Mutating a minibinder against a bacterial PTS component

The target is the PTS system IIBC component from Erysipelotrichaceae, or possibly just one domain of it: MTVKDRQNESILIVLPLDGEIVAIDQVPDPIFSGKMMGDGAAVIPENGKIVAPVDGTLSMIAATKHAFGFKTESGQDILVHVGLETVGLEGEPFTVHAKVGDKVKKGDLIAEVDLDLLKEKGINPITPVIICGNSSSLVIETASGKGKAGETAILTLTPKAEEAETTAVSAETGDSRPAAEKKEAKAGKKPE

The starting design is a minibinder of 64 residues: QSRREREAERRFRRLSARLRRAIREGRDELVRRLQDEIIRLARENGWRVALVLTYKAFLFAARQ

In silico complex, binder last:
């Protein structure tokens, strides 16, 4: 599969926890709600099983086990940040079942969080899911409502329609195939 | 106040983009300066520095 073929396909990021999907601007922390770390969405978790939201590689486990990084097969970097003030708990609520470098598929168990312990300590369990890295050519759509970990999409990344091929063309310092008609013909090689 | 906060958020995003690039390019001195600048901005605005540090760890992991 070439880079151009990838740009004609949607990438689904599924819920890392069961719960209610909310827009990132609903997260009560300006760093998340202002998209300072990137675009995304969040889940208000209903239970504590944390699963891989994408196919790819588990690239980061925070030292205090409160955040997990994933690199998708397409090269996007996804951050799952469990709760808002969970760094200070020094890993106490978390049990990790995976290790950095693991190849993962959507729904693979990564970790568990004790939501009752978070509630007891007054910690907001809302969990941002943030896209960073190779998403500049993509439109990011956020789902809403309740969903199931590993199954329900929380975010859909779709190639920008007017730049599906032009990402390779207009940005590559000298497009020799300038016509949009030819780009649509090439986009149609996937029976479109 | 809201205008001032939006300005700080824009500055954070610009610094963050520069930090991400500097990390990818291995420019260690620039990384340190940008990190210090972002942390200072966070403190001035009452934002959680712990989130900034988690974000930096994520960016380092992502550079691979």
């Amino acid at each position: 599969m070439t880079v151009k073929d990838r740009q004609n396909e949607s990438i689904l990021i599924v819920l890392p926890l069961d719960g209610e999907i909310v827009a990132i601007d609903q997260v009560p922390d300006p760093i998340f709600s202002g998209k300072m770390m990137g675009d995304g969405a969040a889940v208000i978790p209903e239970n504590g099983k944390i699963v891989a939201p994408v196919d790819g590689t588990l690239s980061m486990i925070a030292a205090t086990k409160h955040a997990f990084g994933f690199k998708t097969e397409s090269g996007q970097d996804i951050l799952v940040h469990v709760g808002l003030e969970t760094v200070g708990l020094e890993g106490e609520p978390f049990t990790v079942h995976a290790k950095v470098g693991d190849k993962v598929k959507k729904g693979d168990l990564i970790a568990e969080v004790d939501l009752d312990l978070l509630k007891e300590k007054g910690i907001n369990p809302i969990t941002p899911v943030i896209i960073c890295g190779n998403s500049s050519s993509l439109v990011i759509e956020t789902a809403s409502g309740k969903g199931k970990a590993g199954e329900t999409a929380i975010l859909t990344l779709t190639p920008k329609a007017e730049e599906a091929e032009t990402t390779a063309v207009s940005a590559e310092t000298g497009d020799s195939r300038p016509a949009a008609e030819k780009k649509e013909a090439k986009a149609g090689k996937k029976p479109e | 106040q809201s205008r001032r906060e939006r300005e700080a958020e824009r500055r954070f995003r610009r610094l963050s983009a520069r930090l991400r690039r500097a990390i990818r390019e291995g420019r260690d001195e620039l990384v340190r300066r940008l990190q210090d600048e972002i942390i200072r901005l966070a403190r001035e605005n009452g934002w959680r520095v712990a989130l900034v540090l988690t974000y930096k760890a994520f960016l380092f992991a992502a550079r691979q």

The site is a largely hydrophobic surface with acidic residues at its edges. The binder's third helix lies across it, placing L51 against target I31 and F32, Y55 against target M37, and F58 in a patch around target M60 and L79. The loop before that helix supplies W47 and R48, while the first helix covers target M36.

None of these binders has been made or tested, so all structures and binding effects here are predictions. Each mutant is compared with the parent, meaning the best design so far, and its mutations carry forward only if it does better.

The first mutant pairs F12I with A50M, and its predicted binding is far weaker than the parent's. In the parent, F12 rests on target M36 and A50 on target V87. The mutant cannot be placed reliably on the target, so there are no new contacts to read. Methionine may be too long for the space beside V87, though the two mutations are not separated here.

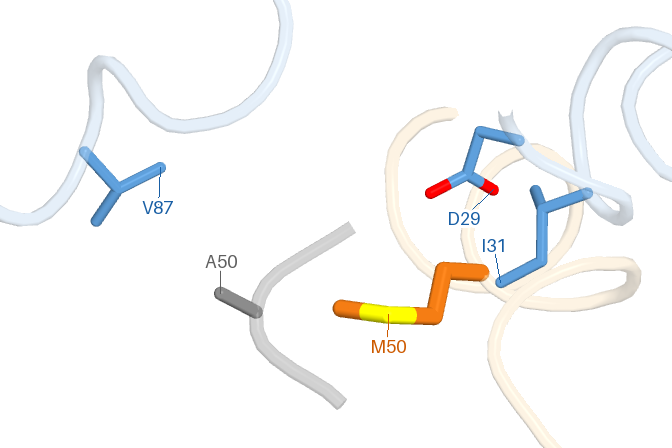
A50M laid onto the parent's pose near target D29, I31 and V87, with the old side chain gray, the new one orange and target residues blue. Dashes in these pictures mark polar contacts in a single prediction; the discussion ignores those that don't recur across predictions.

F58S, when placed in the parent, shifts predicted binding sharply for the worse. The phenylalanine ring sits among target M60, G69, D77, I78, L79 and C132, and with serine no convincing bound arrangement emerges. A small polar side chain presumably leaves this mostly greasy patch uncovered, costing the binder an anchor.

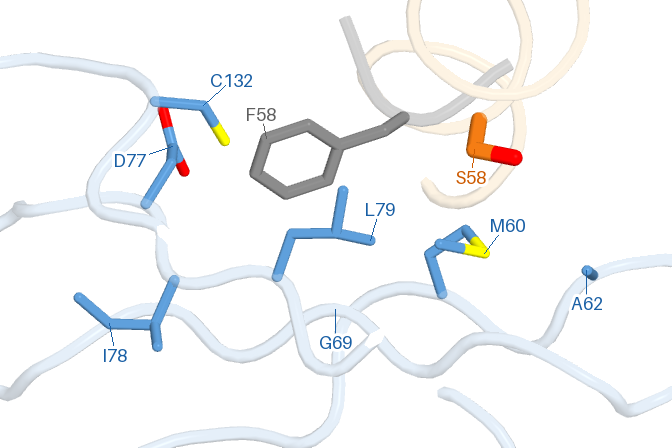
F58S among target M60, G69, D77, I78, L79 and C132.

The predicted consequence of L51I is stronger binding, and this mutant becomes the parent. Both side chains touch target I31 and F32, but isoleucine trades leucine's contact with target H81 for one with M37. It has the same volume and branches closer to the backbone, so the gain probably reflects a better fit of shape.

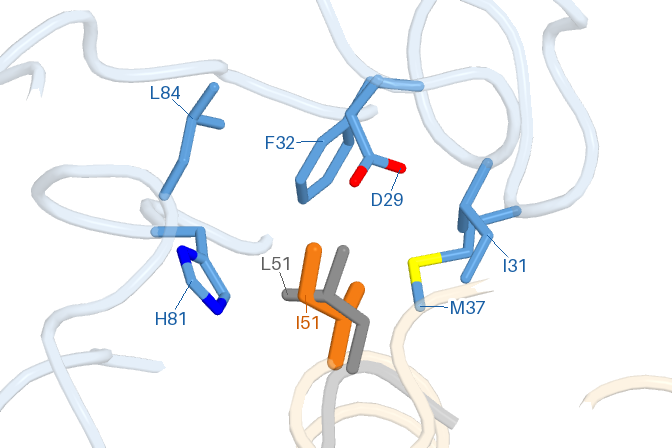
L51I with target I31, F32, M37 and H81.

With Y55I in place, the target is predicted to be engaged about as well as by the parent, so tyrosine stays. Isoleucine still reaches target M37, although binder I51 loses its own contact with that methionine. An aromatic ring seems optional at position 55.

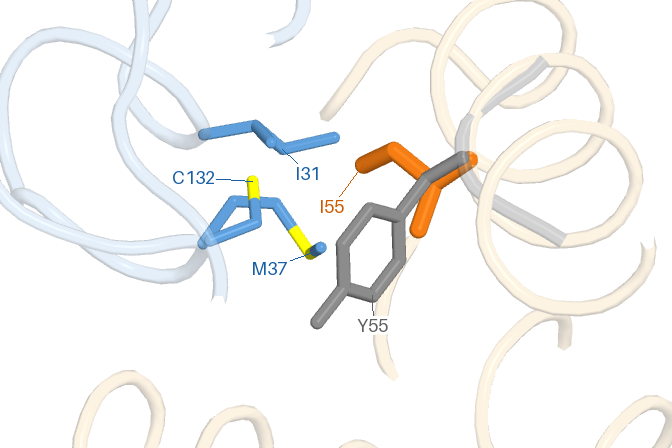
Y55I beside target I31, M37 and C132.

Where R21S is made, the binder's computed affinity is preserved, and the parent stands. Neither arginine nor serine makes a lasting contact with the target from this spot on the first helix, which fits the lack of an effect.

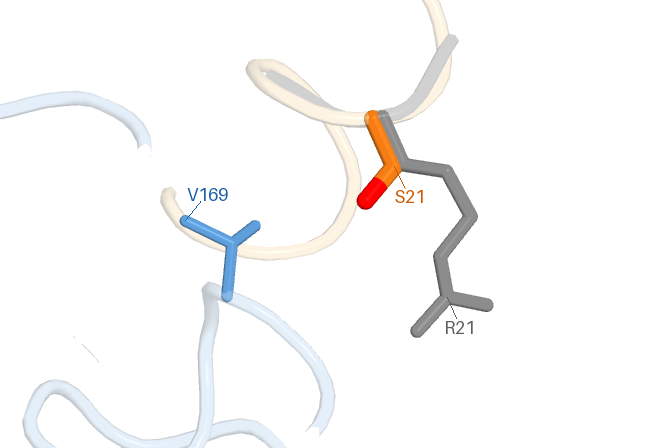
R21S near target V169, with the parent laid onto the mutant's pose.

Predicted affinity after A17L is essentially unchanged, and the mutation is not kept. This position is also on the first helix, and the larger leucine finds no stable partner on the target, just as alanine finds none. Hydrophobic bulk generally needs a surface to bury against before it helps.

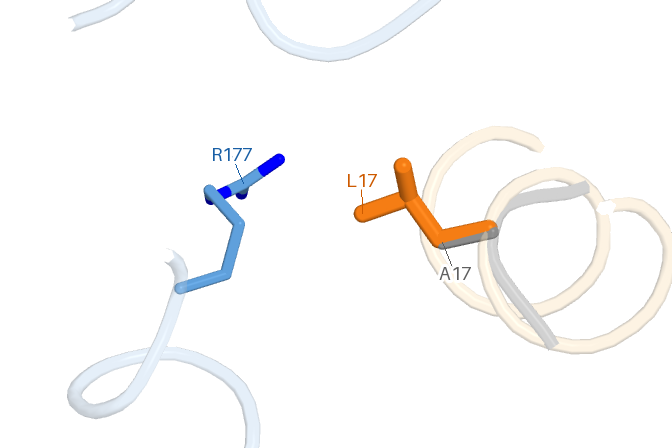
A17L near target R177, with the parent laid onto the mutant's pose.

E9Q with Y55F gives stronger predicted binding than the parent, and both carry forward. Position 9 still lies against target M36, and position 55 against target M37. One mutation removes a charge and the other a hydroxyl, which could make either easier to bury beside methionine. The contacts themselves do not explain the gain or show which mutation earns it.

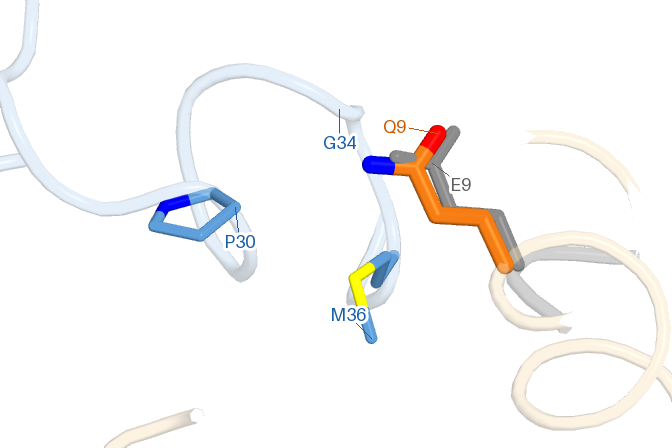
E9Q with target P30, G34 and M36.

A50G and K56I, introduced together, shift modelled binding favorably and give a new parent. Alanine 50 sits against target V87, whereas glycine only grazes it. Position 56 holds no regular target contact before or after. Farther along the third helix, the backbone of binder A62 regains a hydrogen bond to target K71 that the starting design also makes. Losing a methyl group may let the helix settle differently, but neither mutation can be credited alone.

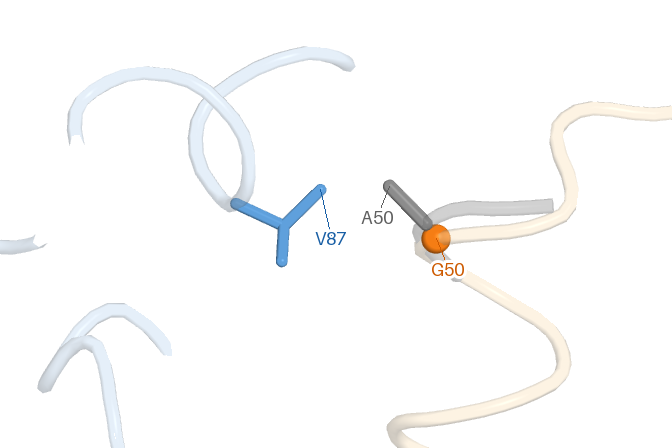
A50G next to target V87.

The expected consequence of R48S is binding much like the parent's, so arginine stays. From the binder's loop, R48 forms salt bridges with target D29 and E85, while serine merely brushes those residues and I31. Salt bridges at the edge of an interface compete with water, which may be why these can go at so little cost.

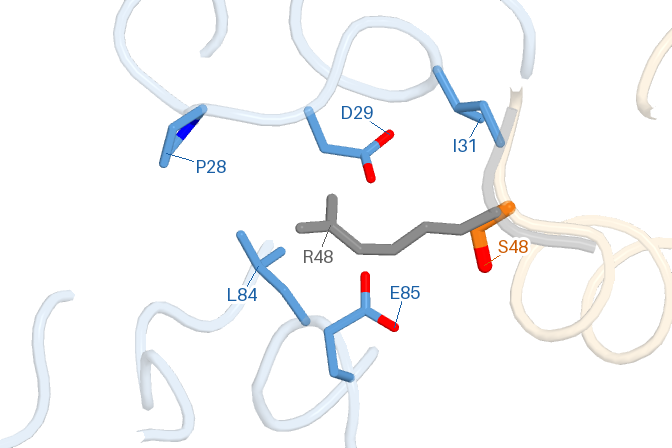
R48S with target D29, I31 and E85.

With L53E in place, the binder is modelled to hold the target about as well as the parent does, and leucine is retained. Although position 53 belongs to the main binding helix, neither side chain engages the target consistently. The new charge probably stays clear of the site.

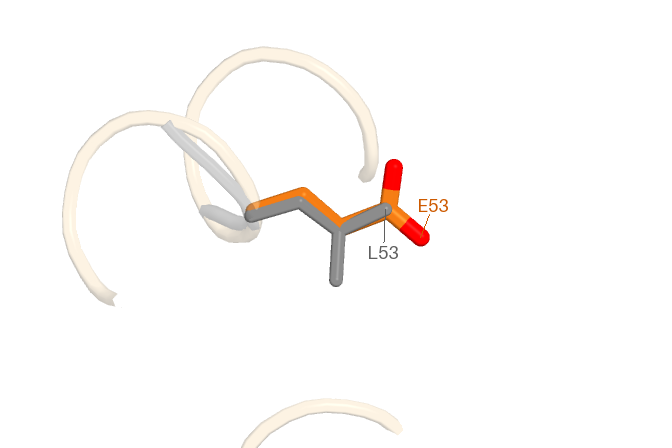
L53E, with no target residue close enough to be drawn.

Where R20P and R48M are made together, predicted affinity slips, and both are dropped. In the current parent, R20 forms a salt bridge with target D77 and a hydrogen bond to the backbone of target C132, and proline makes neither. Methionine 48 still touches target E85 but cannot form arginine's salt bridges. Since serine is tolerated at 48, suspicion falls on the proline, which can also distort the first helix, though this mutant does not isolate it.

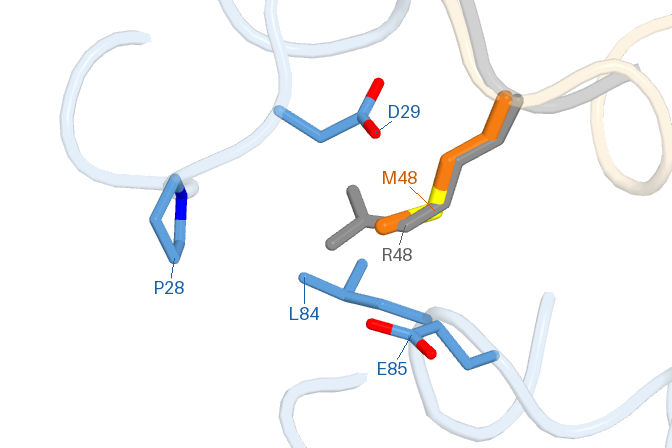
R48M with target P28, D29, L84 and E85.

Computed affinity after W47E and F55Y is greatly reduced, leaving the parent in place. Binder W47 spreads over target P30, I31 and M36. Glutamate keeps only the I31 contact and brings a negative charge close to target D29, so it probably adds repulsion while giving up hydrophobic burial. Position 55 touches target M37 and C132 with either ring.

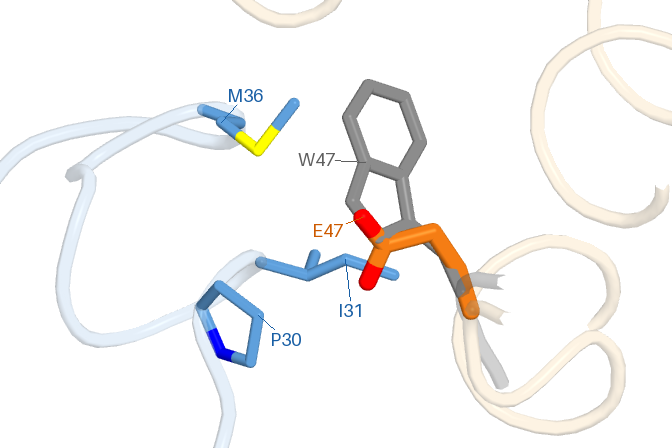
W47E against target P30, I31 and M36.

F55Y on its own is about equivalent to the parent in predicted binding, and phenylalanine stays. Tyrosine keeps the contact with target M37 and loses the one with C132. This points to W47E as the main cause of the previous loss. It also hints that E9Q matters to the earlier gain with Y55F, although the surrounding sequence has changed since then.

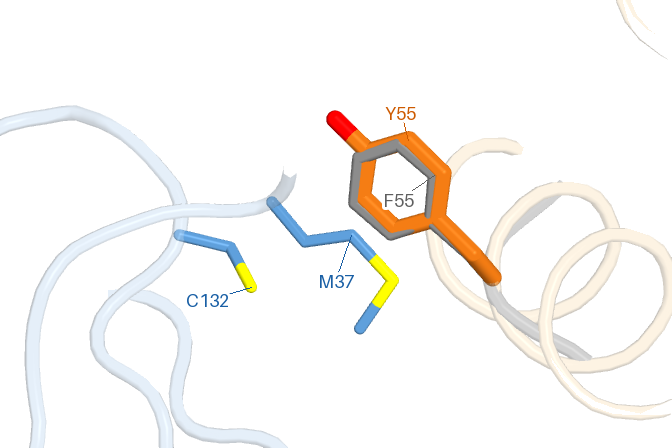
F55Y beside target M37 and C132.

A57W and F58W, when added to the parent, move predicted binding in an unfavorable direction, and neither is kept. Alanine 57 just skims target M60, and even tryptophan makes only glancing contact with target M60 and A63. At 58, tryptophan retains phenylalanine's partners except target G69. The larger ring may sit less deeply, or the adjacent tryptophans may crowd each other.

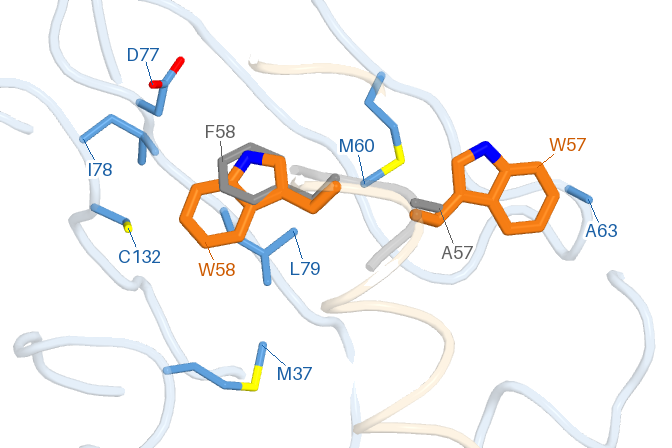
A57W and F58W with target M60, A63, D77, I78, L79 and C132.

The modelled result of F12S with T54S is preserved binding, so the parent remains. Serine 12 still touches target M36, and serine 54 keeps the hydrogen bond to target H66 while losing threonine's packing against H66 and H81. Nearby, binder Q9, R13 and W47 all let go of M36. Q9 instead meets target G34 and hydrogen bonds to the backbone of P30, and R13 meets target K35. These new contacts may offset the losses. The tolerance at 12 also makes A50M the likelier culprit in the first mutant.

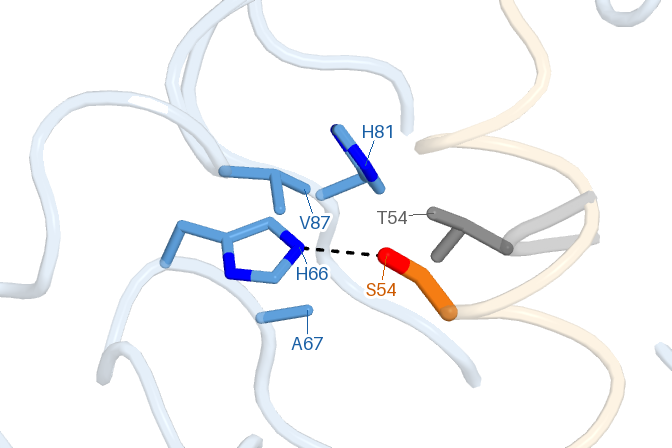
T54S with target H66, A67, H81 and V87.

With R13I and R20Q in place, the target is expected to be bound about as well as by the parent, and neither carries forward. Isoleucine 13 stays against target M36 but loses arginine's hydrogen bond to the backbone of target G34. Glutamine 20 gives up the links to target D77 and C132. Elsewhere, binder R48 picks up target L84, and binder I51 loses target M37. R20's contacts thus look dispensable, suggesting that any harm from R20P comes from proline's effect on the helix.

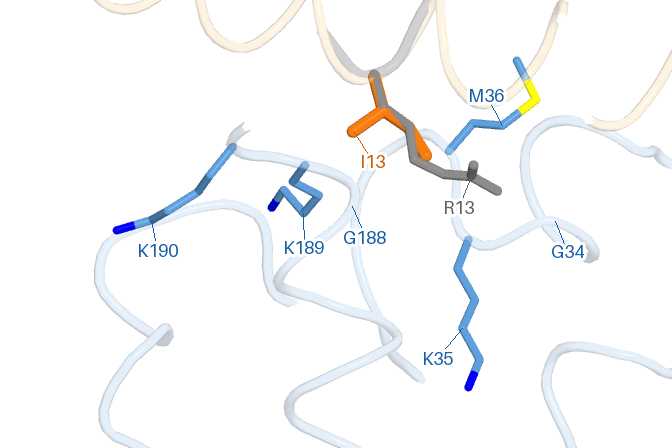
R13I near target G34, K35 and M36.

The best design carries E9Q, A50G, L51I, Y55F and K56I, and is predicted to bind far better than the start, with a confidently modelled interface: QSRREREAQRRFRRLSARLRRAIREGRDELVRRLQDEIIRLARENGWRVGIVLTFIAFLFAARQ

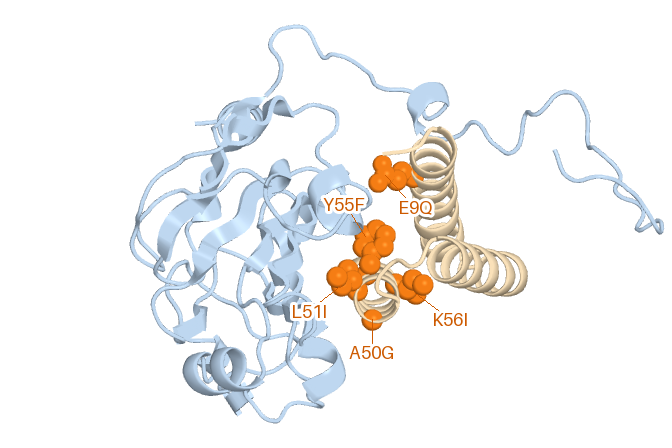
The final complex, with the target pale blue, the binder pale orange and the side chains that differ from the start shown as orange spheres.

The predictions favor a binder that covers this target's hydrophobic surface with side chains of well-matched shape. The clearest anchors are phenylalanine at 58, in the patch around target M60 and L79, and tryptophan at 47, over target P30, I31 and M36. Between them, isoleucine is preferred to leucine at 51, the only gain traced to a single mutation. Position 55 accepts phenylalanine, tyrosine or isoleucine against target M37, and either threonine or serine at 54 can hydrogen bond to target H66. Position 50 appears best kept small beside target V87. Glutamine at 9 and isoleucine at 56 belong to favorable pairs, though their individual worth is unresolved.

The polar contacts made by binder R13, R20 and R48 look replaceable, as does the ring at 12, and the substitutions at 17, 21 and 53 make little predicted difference. What the predictions disfavor is a small polar residue at 58 and, judging from paired mutations, an acid at 47 near target D29, a long side chain at 50, tryptophans at both 57 and 58, and proline at 20 in the first helix.